# Side-chain replacements in a minibinder against a Planctomycetota DNA-binding protein

The surface covered by this minibinder combined loops, strands and helical segments of a DNA-binding protein from Planctomycetota. It was rich in aspartates, with a small group of hydrophobic side chains on the strands. All structures and binding effects described here were predicted, not measured.

Target sequence: METSLHRQLKSYYAPNADCEEITLGSYRIDAVDGDRLIEIQHGSLGAIRDKVRCLLKDHDVHVVKPIAIRKYLVKRKKKNGEPISARFSPSRGSVFDLFEDLVHFTNVFPHPRLTLEVALTIQEEHRIARKPRRWRGKDYRVEDRVLRSVEEQIELTTASDLLNLIPGKLPSPFHTKHLAEAAGVQRWLAQKMAYCLRNTGAITLVGKEKNALLYEIAAEEQAAA

Starting binder, 63 residues: QALSPAVQALYQQMLEAIESSRGPGSAGEFIFNIFKQIPDRSERERLRQLLRQAFKRQRQRRQ

Here is the predicted structure of the unmutated complex.
């Protein structure tokens, strides 16, 4: 069953309802904007990797990855019942959550015909209470995800655009601890960031200090025309 | 910045499709296929912007 979030995002990005759910050969496309194919992927980018690679042979493709920076959690005992709790999750997402998923997409992005957009959203997560089926299991299931708002739209077309997401300064050379500090993220996420930045060509491995790999920003800025 | 005369004629066909559209996919697929007739990327980008405005005006008139 398609989530409300996916339906809402199709409507948000399509120029009109007339432009949603287009058949192109064997593919079903979420929306079109003139000649530009739009794919909304709230799940793993890896799941659409081969589809997007194929489409890019002949088409401009705009992939939208929504990221929840805030989630409003609504729990009910049964569908359509009164909420038994409703509150914002204390956890906050960020644009850097993209890198958890982008590790599966570095052989597609960047591409001259590809725009990867991060939509920073506020979402609702509707939960139905249930007894865990095994110990330490969840006491709920997710019934739906709903879009509350799109707070920011960040378009990425080049490897340099990935670097530009990082607000802090990086020394030269740097390791993943510097990257974590500059981005305000935990080191495990910074390691995925480094993987993506390296495999897209934004940074290069230049050495090792003790047990930490050292990187520099690539001189390939002239190749990113 | 201005569309060539050939592309302007195609744009008018797209506007007619927008005005006659009655459901999902009806204008979008038609417009998509016409776009493939336009070789210049910058004209296609300009035309996308114009079409977004045309769809917005259509929605406003139908409310």
């Amino acid at each position: 069953m398609e989530t409300s979030l996916h339906r809402q995002l199709k409507s948000y990005y399509a120029p009109n309802a007339d432009c949603e759910e287009i058949t192109l050969g064997s593919y079903r496309i979420d929306a079109v904007d003139g000649d530009r194919l739009i794919e909304i992927q709230h799940g793993s980018l890896g799941a659409i990797r081969d589809k997007v690679r194929c489409l890019l042979k002949d088409h401009d493709v705009h992939v939208v990855k929504p990221i929840a920076i805030r989630k409003y959690l609504v729990k009910r005992k049964k569908k359509n019942g009164e909420p038994i709790s409703a509150r914002f999750s204390p956890s906050r997402g960020s644009v850097f959550d993209l890198f958890e998923d982008l590790v599966h997409f570095t052989n597609v992005f960047p591409h001259p015909r590809l725009t990867l957009e991060v939509a920073l959203t506020i979402q609702e997560e509707h939960r139905i209470a249930r007894k865990p089926r095994r110990w330490r299991g969840k006491d709920y299931r997710v019934e739906d995800r709903v879009l509350r708002s799109v707070e920011e739209q960040i378009e990425l077309t080049t490897a340099s655009d990935l670097l530009n997401l990082i607000p802090g300064k990086l020394p030269s050379p740097f390791h993943t601890k510097h990257l974590a500090e500059a981005a305000g993220v935990q080191r495990w996420l910074a390691q995925k960031m480094a993987y993506c930045l390296r495999n897209t060509g934004a940074i290069t491995l230049v050495g090792k200090e003790k047990n930490a790999l050292l990187y520099e920003i690539a001189a390939e800025e002239q190749a990113a025309a | 910045q201005a569309l060539s005369p050939a592309v302007q004629a195609l744009y008018q066909q797209m506007l007619e499709a927008i005005e006659s559209s009655r459901g999902p996919g009806s204008a979008g697929e038609f417009i998509f296929n016409i776009f493939k007739q336009i070789p210049d990327r910058s004209e296609r980008e300009r035309l996308r912007q114009l079409l977004r405005q045309a769809f917005k005006r259509q929605r406003q008139r139908r409310q």

The binder initially met the target through its second and third helices and the loop before the second. Each variant was made from the best design so far and compared with it.

## Glycine 28 to valine and arginine 48 to histidine

With glycine 28 changed to valine and arginine 48 to histidine, the modelled interface deteriorated sharply. The binder's Gly28, in helix 2, had shared a backbone hydrogen bond with target Asp18, while its Arg48, in helix 3, had formed a salt bridge with target Asp35. The variant could not be placed reliably. Crowding by valine or loss of the positive charge could have been responsible.

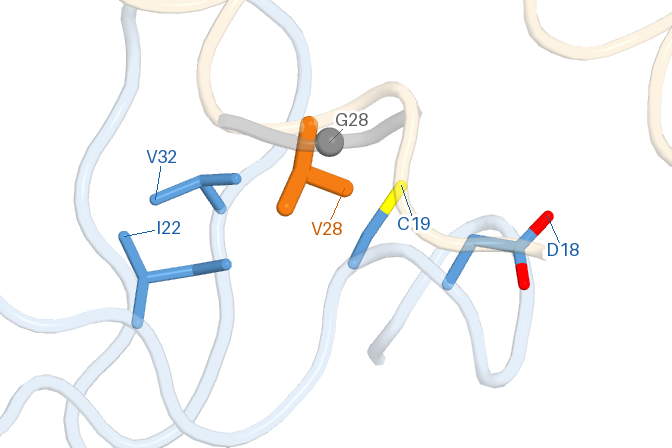
Glycine 28 to valine, overlaid on the earlier pose near target Asp18, Cys19, Ile22 and Val32, with the old residue gray, the new orange and the target blue. Each close-up shows one of several predicted models, with close polar atoms joined by dashes; only those that persist from model to model count as bonds in the text.

## Phenylalanine 55 to glutamate

The modelled interface deteriorated on changing phenylalanine 55 to glutamate. The ring, in helix 3, had rested against target Pro15, Asn16 and Cys19, whereas glutamate reached only Asn16. Binder Arg59 also lost its hydrogen bond to the target's Pro15 backbone. Although helix 2 gained contacts, the result suggested that this patch preferred a broad nonpolar face.

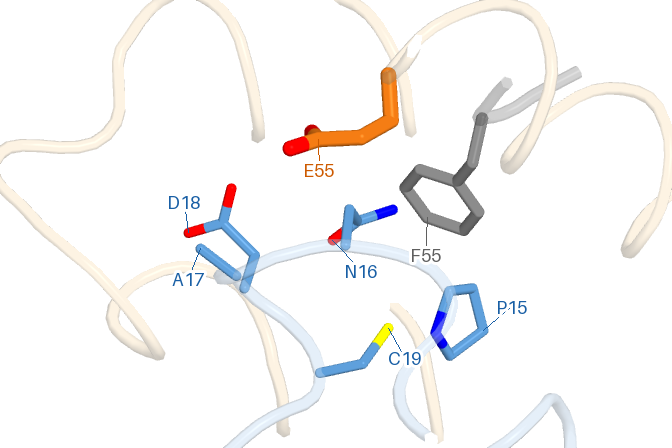
Phenylalanine 55 to glutamate, beside target residues Pro15 through Cys19.

## Phenylalanine 32 to threonine and arginine 44 to lysine

Changing phenylalanine 32 to threonine and arginine 44 to lysine caused a large deterioration in the modelled interface. Binder Phe32, in helix 2, had lain against target Leu24, Asp35 and Leu37, and binder Arg44, in helix 3, had paired with that same aspartate. No dependable pose emerged. Threonine may have been too small to cover the leucines, but this variant alone could not separate the two replacements.

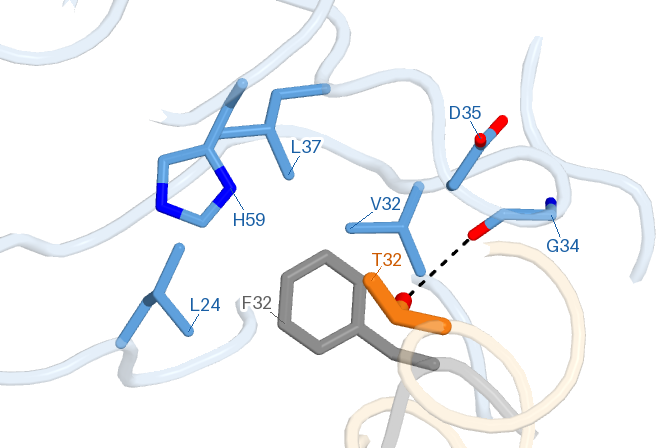
Phenylalanine 32 to threonine, with target Leu24, Asp35, Leu37 and His59.

## Glycine 25 to tryptophan and phenylalanine 35 to tyrosine

When glycine 25 became tryptophan and phenylalanine 35 became tyrosine, the modelled interface deteriorated severely. Gly25, in the binder's loop, had made a backbone hydrogen bond with target Asp18, and Phe35, in its second helix, had covered target Gly34 and Asp35. The variant's placement was uncertain. Glycine permits backbone shapes that other residues resist, so distortion of the loop was one possible cause.

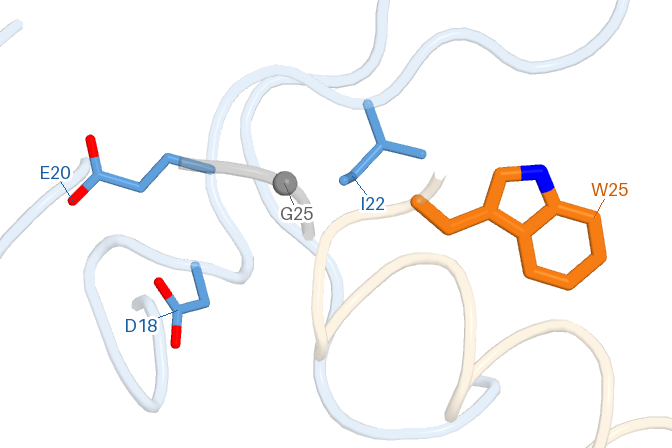
Glycine 25 to tryptophan, overlaid on the earlier pose near target Asp18, Glu20 and Ile22.

## Proline 24 to serine

Changing proline 24 to serine left the modelled interface about the same. This loop proline had only grazed target Ala17 and Asp18. Serine, which unlike proline has a backbone NH, made a backbone hydrogen bond to Asp18, but this brought no evident benefit and the replacement was not kept.

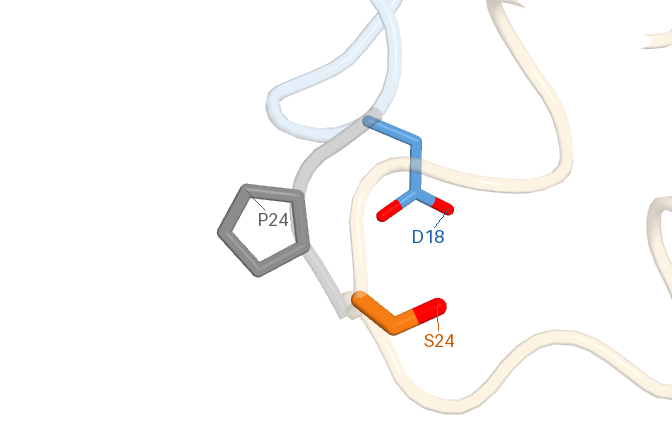
Proline 24 to serine beside target Asp18, with the old binder overlaid on the new pose.

## Phenylalanine 35 to tyrosine

On its own, phenylalanine 35 to tyrosine made the modelled interface deteriorate. The original ring had lain over target Gly34 and Asp35, where an added hydroxyl may have been hard to accommodate, though there was no trustworthy pose to confirm this. The larger setback in the earlier pair suggested that binder Trp25 had done further harm.

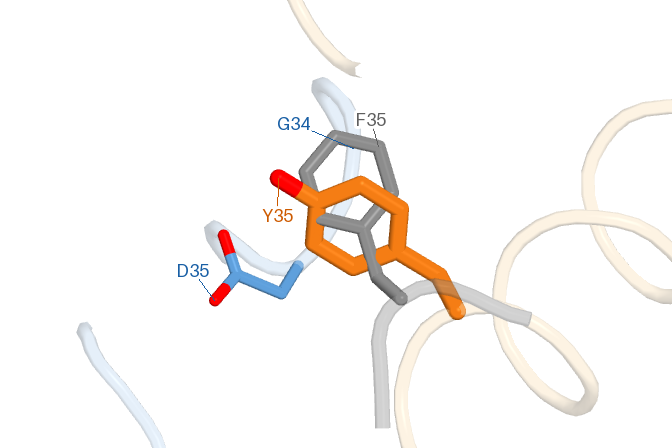
Phenylalanine 35 to tyrosine, next to target Gly34 and Asp35.

## Phenylalanine 32 to glutamate

A steep deterioration of the modelled interface followed the change of phenylalanine 32 to glutamate. The binder no longer had a well-defined position. The ring had covered target Leu24, Asp35 and Leu37, and a carboxylate probably suited neither the hydrophobic leucines nor the negative aspartate.

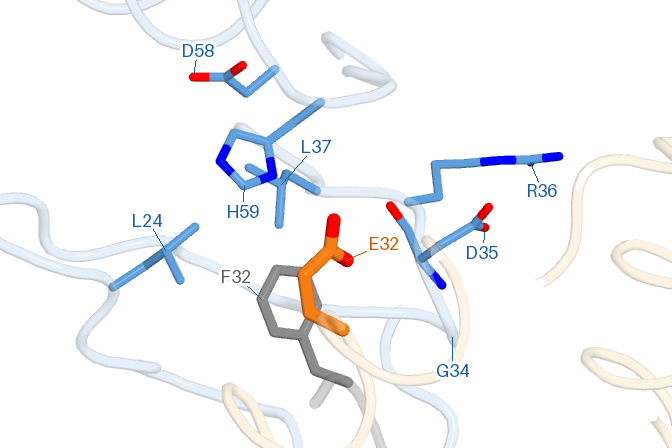
Phenylalanine 32 to glutamate, with target Leu24, Asp35, Leu37 and Asp58.

## Glutamate 29 to aspartate

Shortening glutamate 29 to aspartate made the modelled interface deteriorate. Both side chains touched target Ile22 from helix 2, so the contacts did not explain the difference. Possibly aspartate offered less hydrocarbon to that nonpolar neighbour. The starting sequence remained the best design so far.

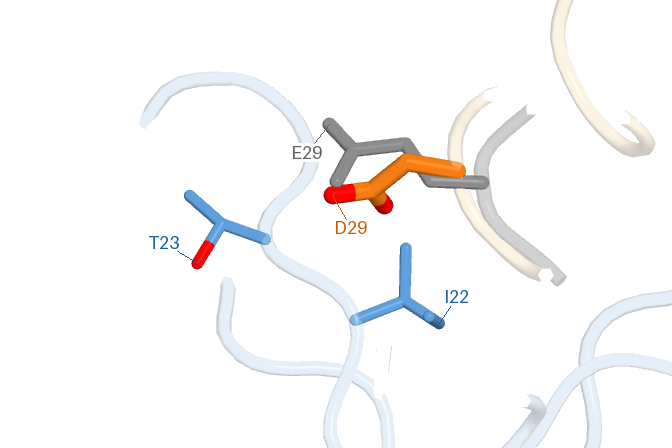
Glutamate 29 to aspartate, near target Ile22 and Thr23.

## Glutamate 29 to isoleucine and phenylalanine 55 to tryptophan

With glutamate 29 changed to isoleucine and phenylalanine 55 to tryptophan, the modelled interface improved. Binder Ile29 kept the contact with target Ile22, now matching one hydrophobic side chain with another. Binder Trp55 still covered target Pro15, Asn16 and Cys19, and also reached Asp18. Either replacement, or both, could have supplied the gain, and both were carried forward.

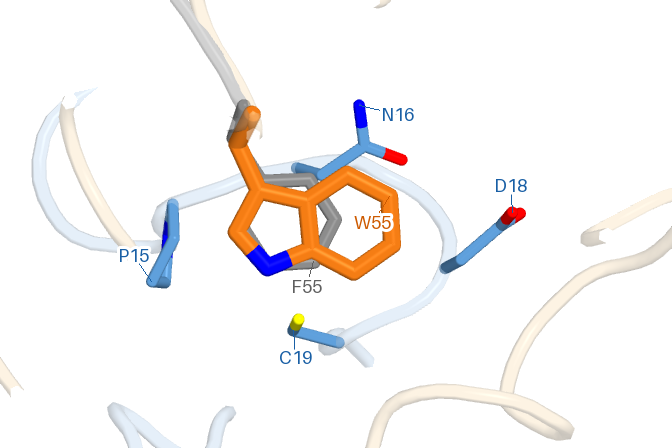
Phenylalanine 55 to tryptophan, with target Pro15, Asn16, Asp18 and Cys19.

## Phenylalanine 35 to glutamine and arginine 48 to asparagine

The modelled interface deteriorated when phenylalanine 35 was changed to glutamine and arginine 48 to asparagine. Both new residues formed hydrogen bonds with target Asp35. However, binder position 48 gave up its salt bridge to that aspartate and its packing against target Asp33 and Arg36, and binder Gly28 lost its backbone bond to target Asp18. The new bonds apparently did not compensate for the ring and the lost contacts.

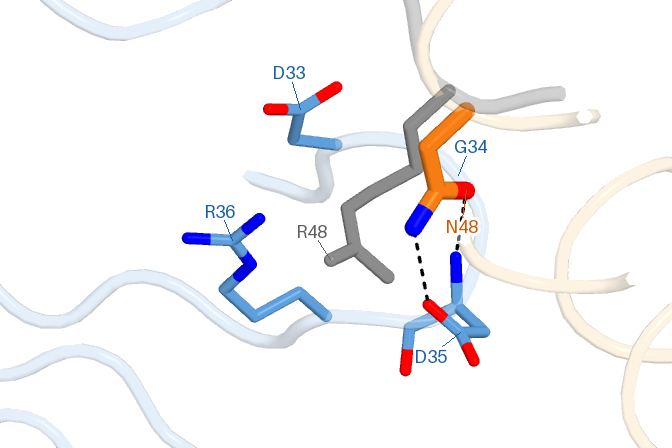
Arginine 48 to asparagine, beside target residues Asp33 through Arg36.

## Arginine 44 to lysine

The single replacement of arginine 44 to lysine improved the modelled interface greatly. Lysine retained the salt bridge to target Asp35 and also packed against it. Elsewhere, binder Lys36 gained contact with target Asp35 and a hydrogen bond to His59, while binder Glu45 formed a salt bridge with target Arg36. The slimmer side chain may have let both helices settle more favorably.

This variant became the best design so far. It also pointed to binder Thr32 as the likelier problem in the earlier pair, although the surrounding sequence had since changed.

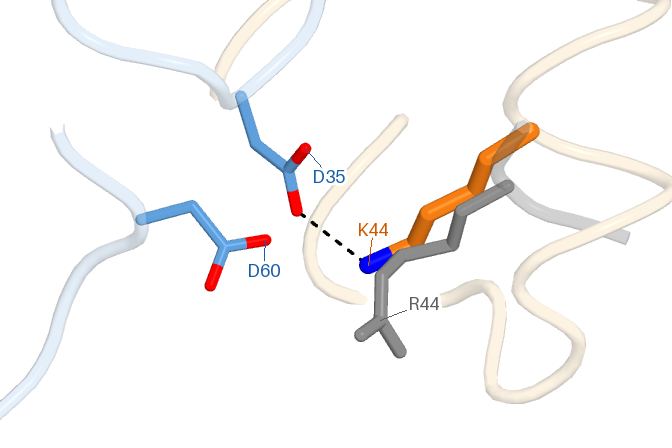
Arginine 44 to lysine, with target Asp35 and Asp60.

## Phenylalanine 32 to leucine

Changing phenylalanine 32 to leucine caused the modelled interface to deteriorate. Leucine touched the same target residues, Leu24, Asp35, Leu37 and His59, but binder Lys36 lost its contacts with target Asp35, Asp58 and His59. New contacts elsewhere did not make up the difference. Hydrophobic character alone seemed insufficient at this position.

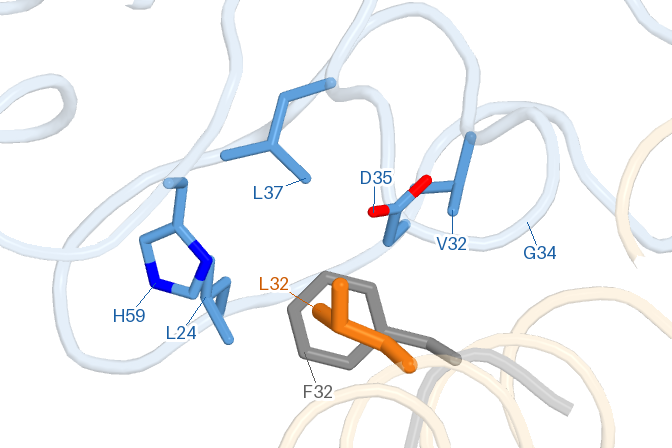
Phenylalanine 32 to leucine, among target Leu24, Asp35, Leu37 and His59.

## Phenylalanine 32 to tryptophan

Enlarging phenylalanine 32 to tryptophan made the modelled interface deteriorate sharply. The ring again kept the same neighbours, yet binder Lys36 no longer lay against target Asp35, and the salt bridge from binder Glu45 to target Arg36 disappeared. The extra bulk may have disturbed the surrounding fit.

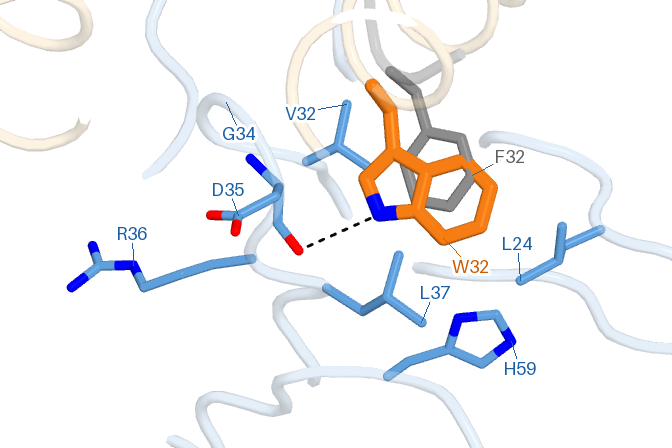
Phenylalanine 32 to tryptophan, with target Leu24, Asp35, Arg36, Leu37 and His59.

## Alanine 17 to leucine

The modelled interface was essentially unchanged by alanine 17 to leucine. Neither residue, in binder helix 1, made lasting contact with the target. A backbone hydrogen bond appeared from binder Gly23 to target Asp18 without clear benefit, and the replacement was not retained.

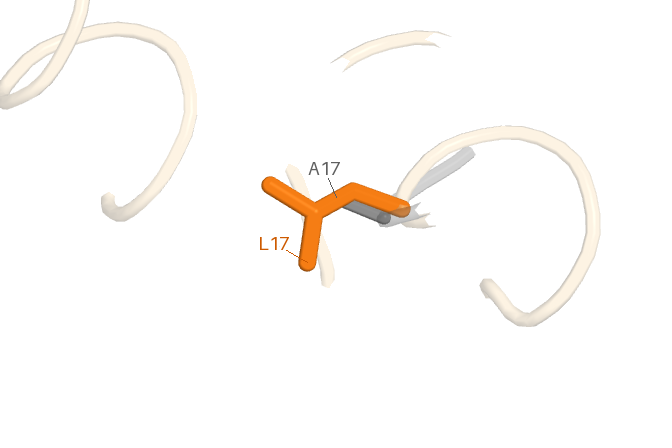
Alanine 17 to leucine, with no target residue near enough to draw.

## Phenylalanine 32 to histidine

After the change of phenylalanine 32 to histidine, the modelled interface deteriorated greatly. Packing against target Leu24, Asp35, Leu37 and His59 gave way to an uncertain placement. Histidine is aromatic, but its smaller, polar ring was probably a poor partner for the leucines.

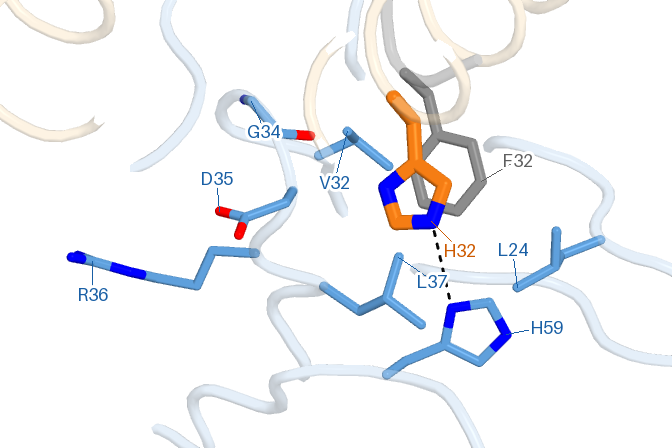
Phenylalanine 32 to histidine, near target Leu24, Asp35, Leu37 and His59.

## Glutamate 16 to valine

Changing glutamate 16 to valine made no appreciable difference to the modelled interface. This helix 1 position had no persistent target contact before or after, which probably explained its tolerance. The replacement was not kept.

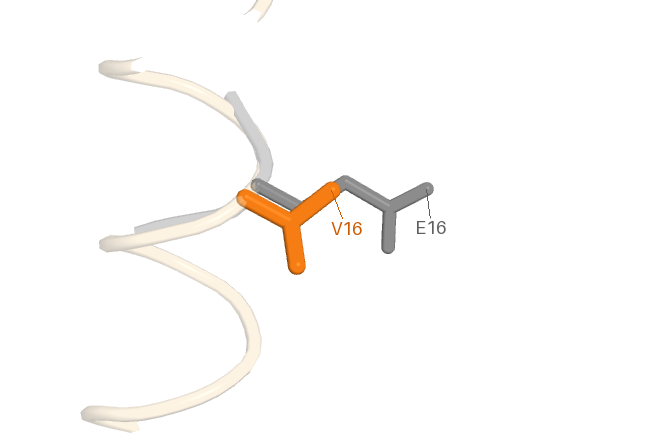
Glutamate 16 to valine, with no target residue within drawing range.

## The best design overall

The best design combined glutamate 29 to isoleucine, arginine 44 to lysine and phenylalanine 55 to tryptophan. Its modelled interface was confidently predicted and greatly improved over the start.

Final sequence: QALSPAVQALYQQMLEAIESSRGPGSAGIFIFNIFKQIPDRSEKERLRQLLRQAWKRQRQRRQ

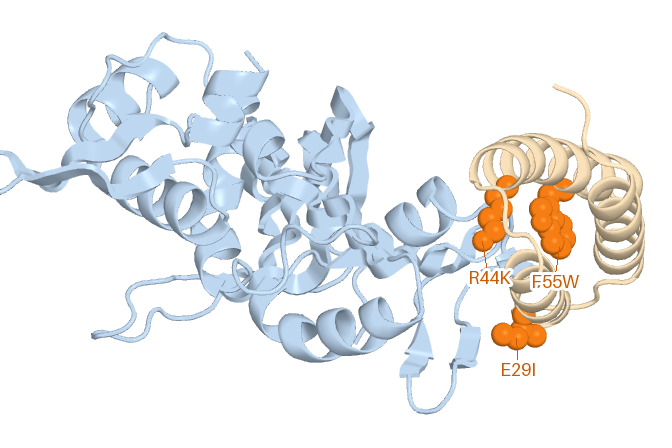
The whole final complex, with the target pale blue, the binder pale orange and the side chains that differ from the start as orange spheres.

## What this target wanted from a binder

The predictions favored phenylalanine at binder position 32, over target Leu24 and Leu37, and at position 35, over target Gly34 and Asp35. They also favored, as a pair, isoleucine at 29 against target Ile22 and tryptophan at 55 against the patch around target Pro15.

Polar contacts surrounded this packing. Binder Lys44 and Arg48 paired with target Asp35, with lysine much preferred to arginine at 44. Binder Arg41, Glu45 and Arg52 paired with target Asp60, Arg36 and Asp33, respectively, and binder Ser21, Lys36 and Arg59 added hydrogen bonds, although these positions were never varied. Binder Gly25 held target Asp18 through the backbone.

The predictions argued against smaller, larger or polar replacements at binder position 32, tyrosine at 35, aspartate at 29 and glutamate at 55. Enlarging the binder's Gly25 or Gly28 and replacing its Arg48 also looked unfavorable, on the evidence of paired replacements only. The changes tried in helix 1, away from the target, offered no predicted gain.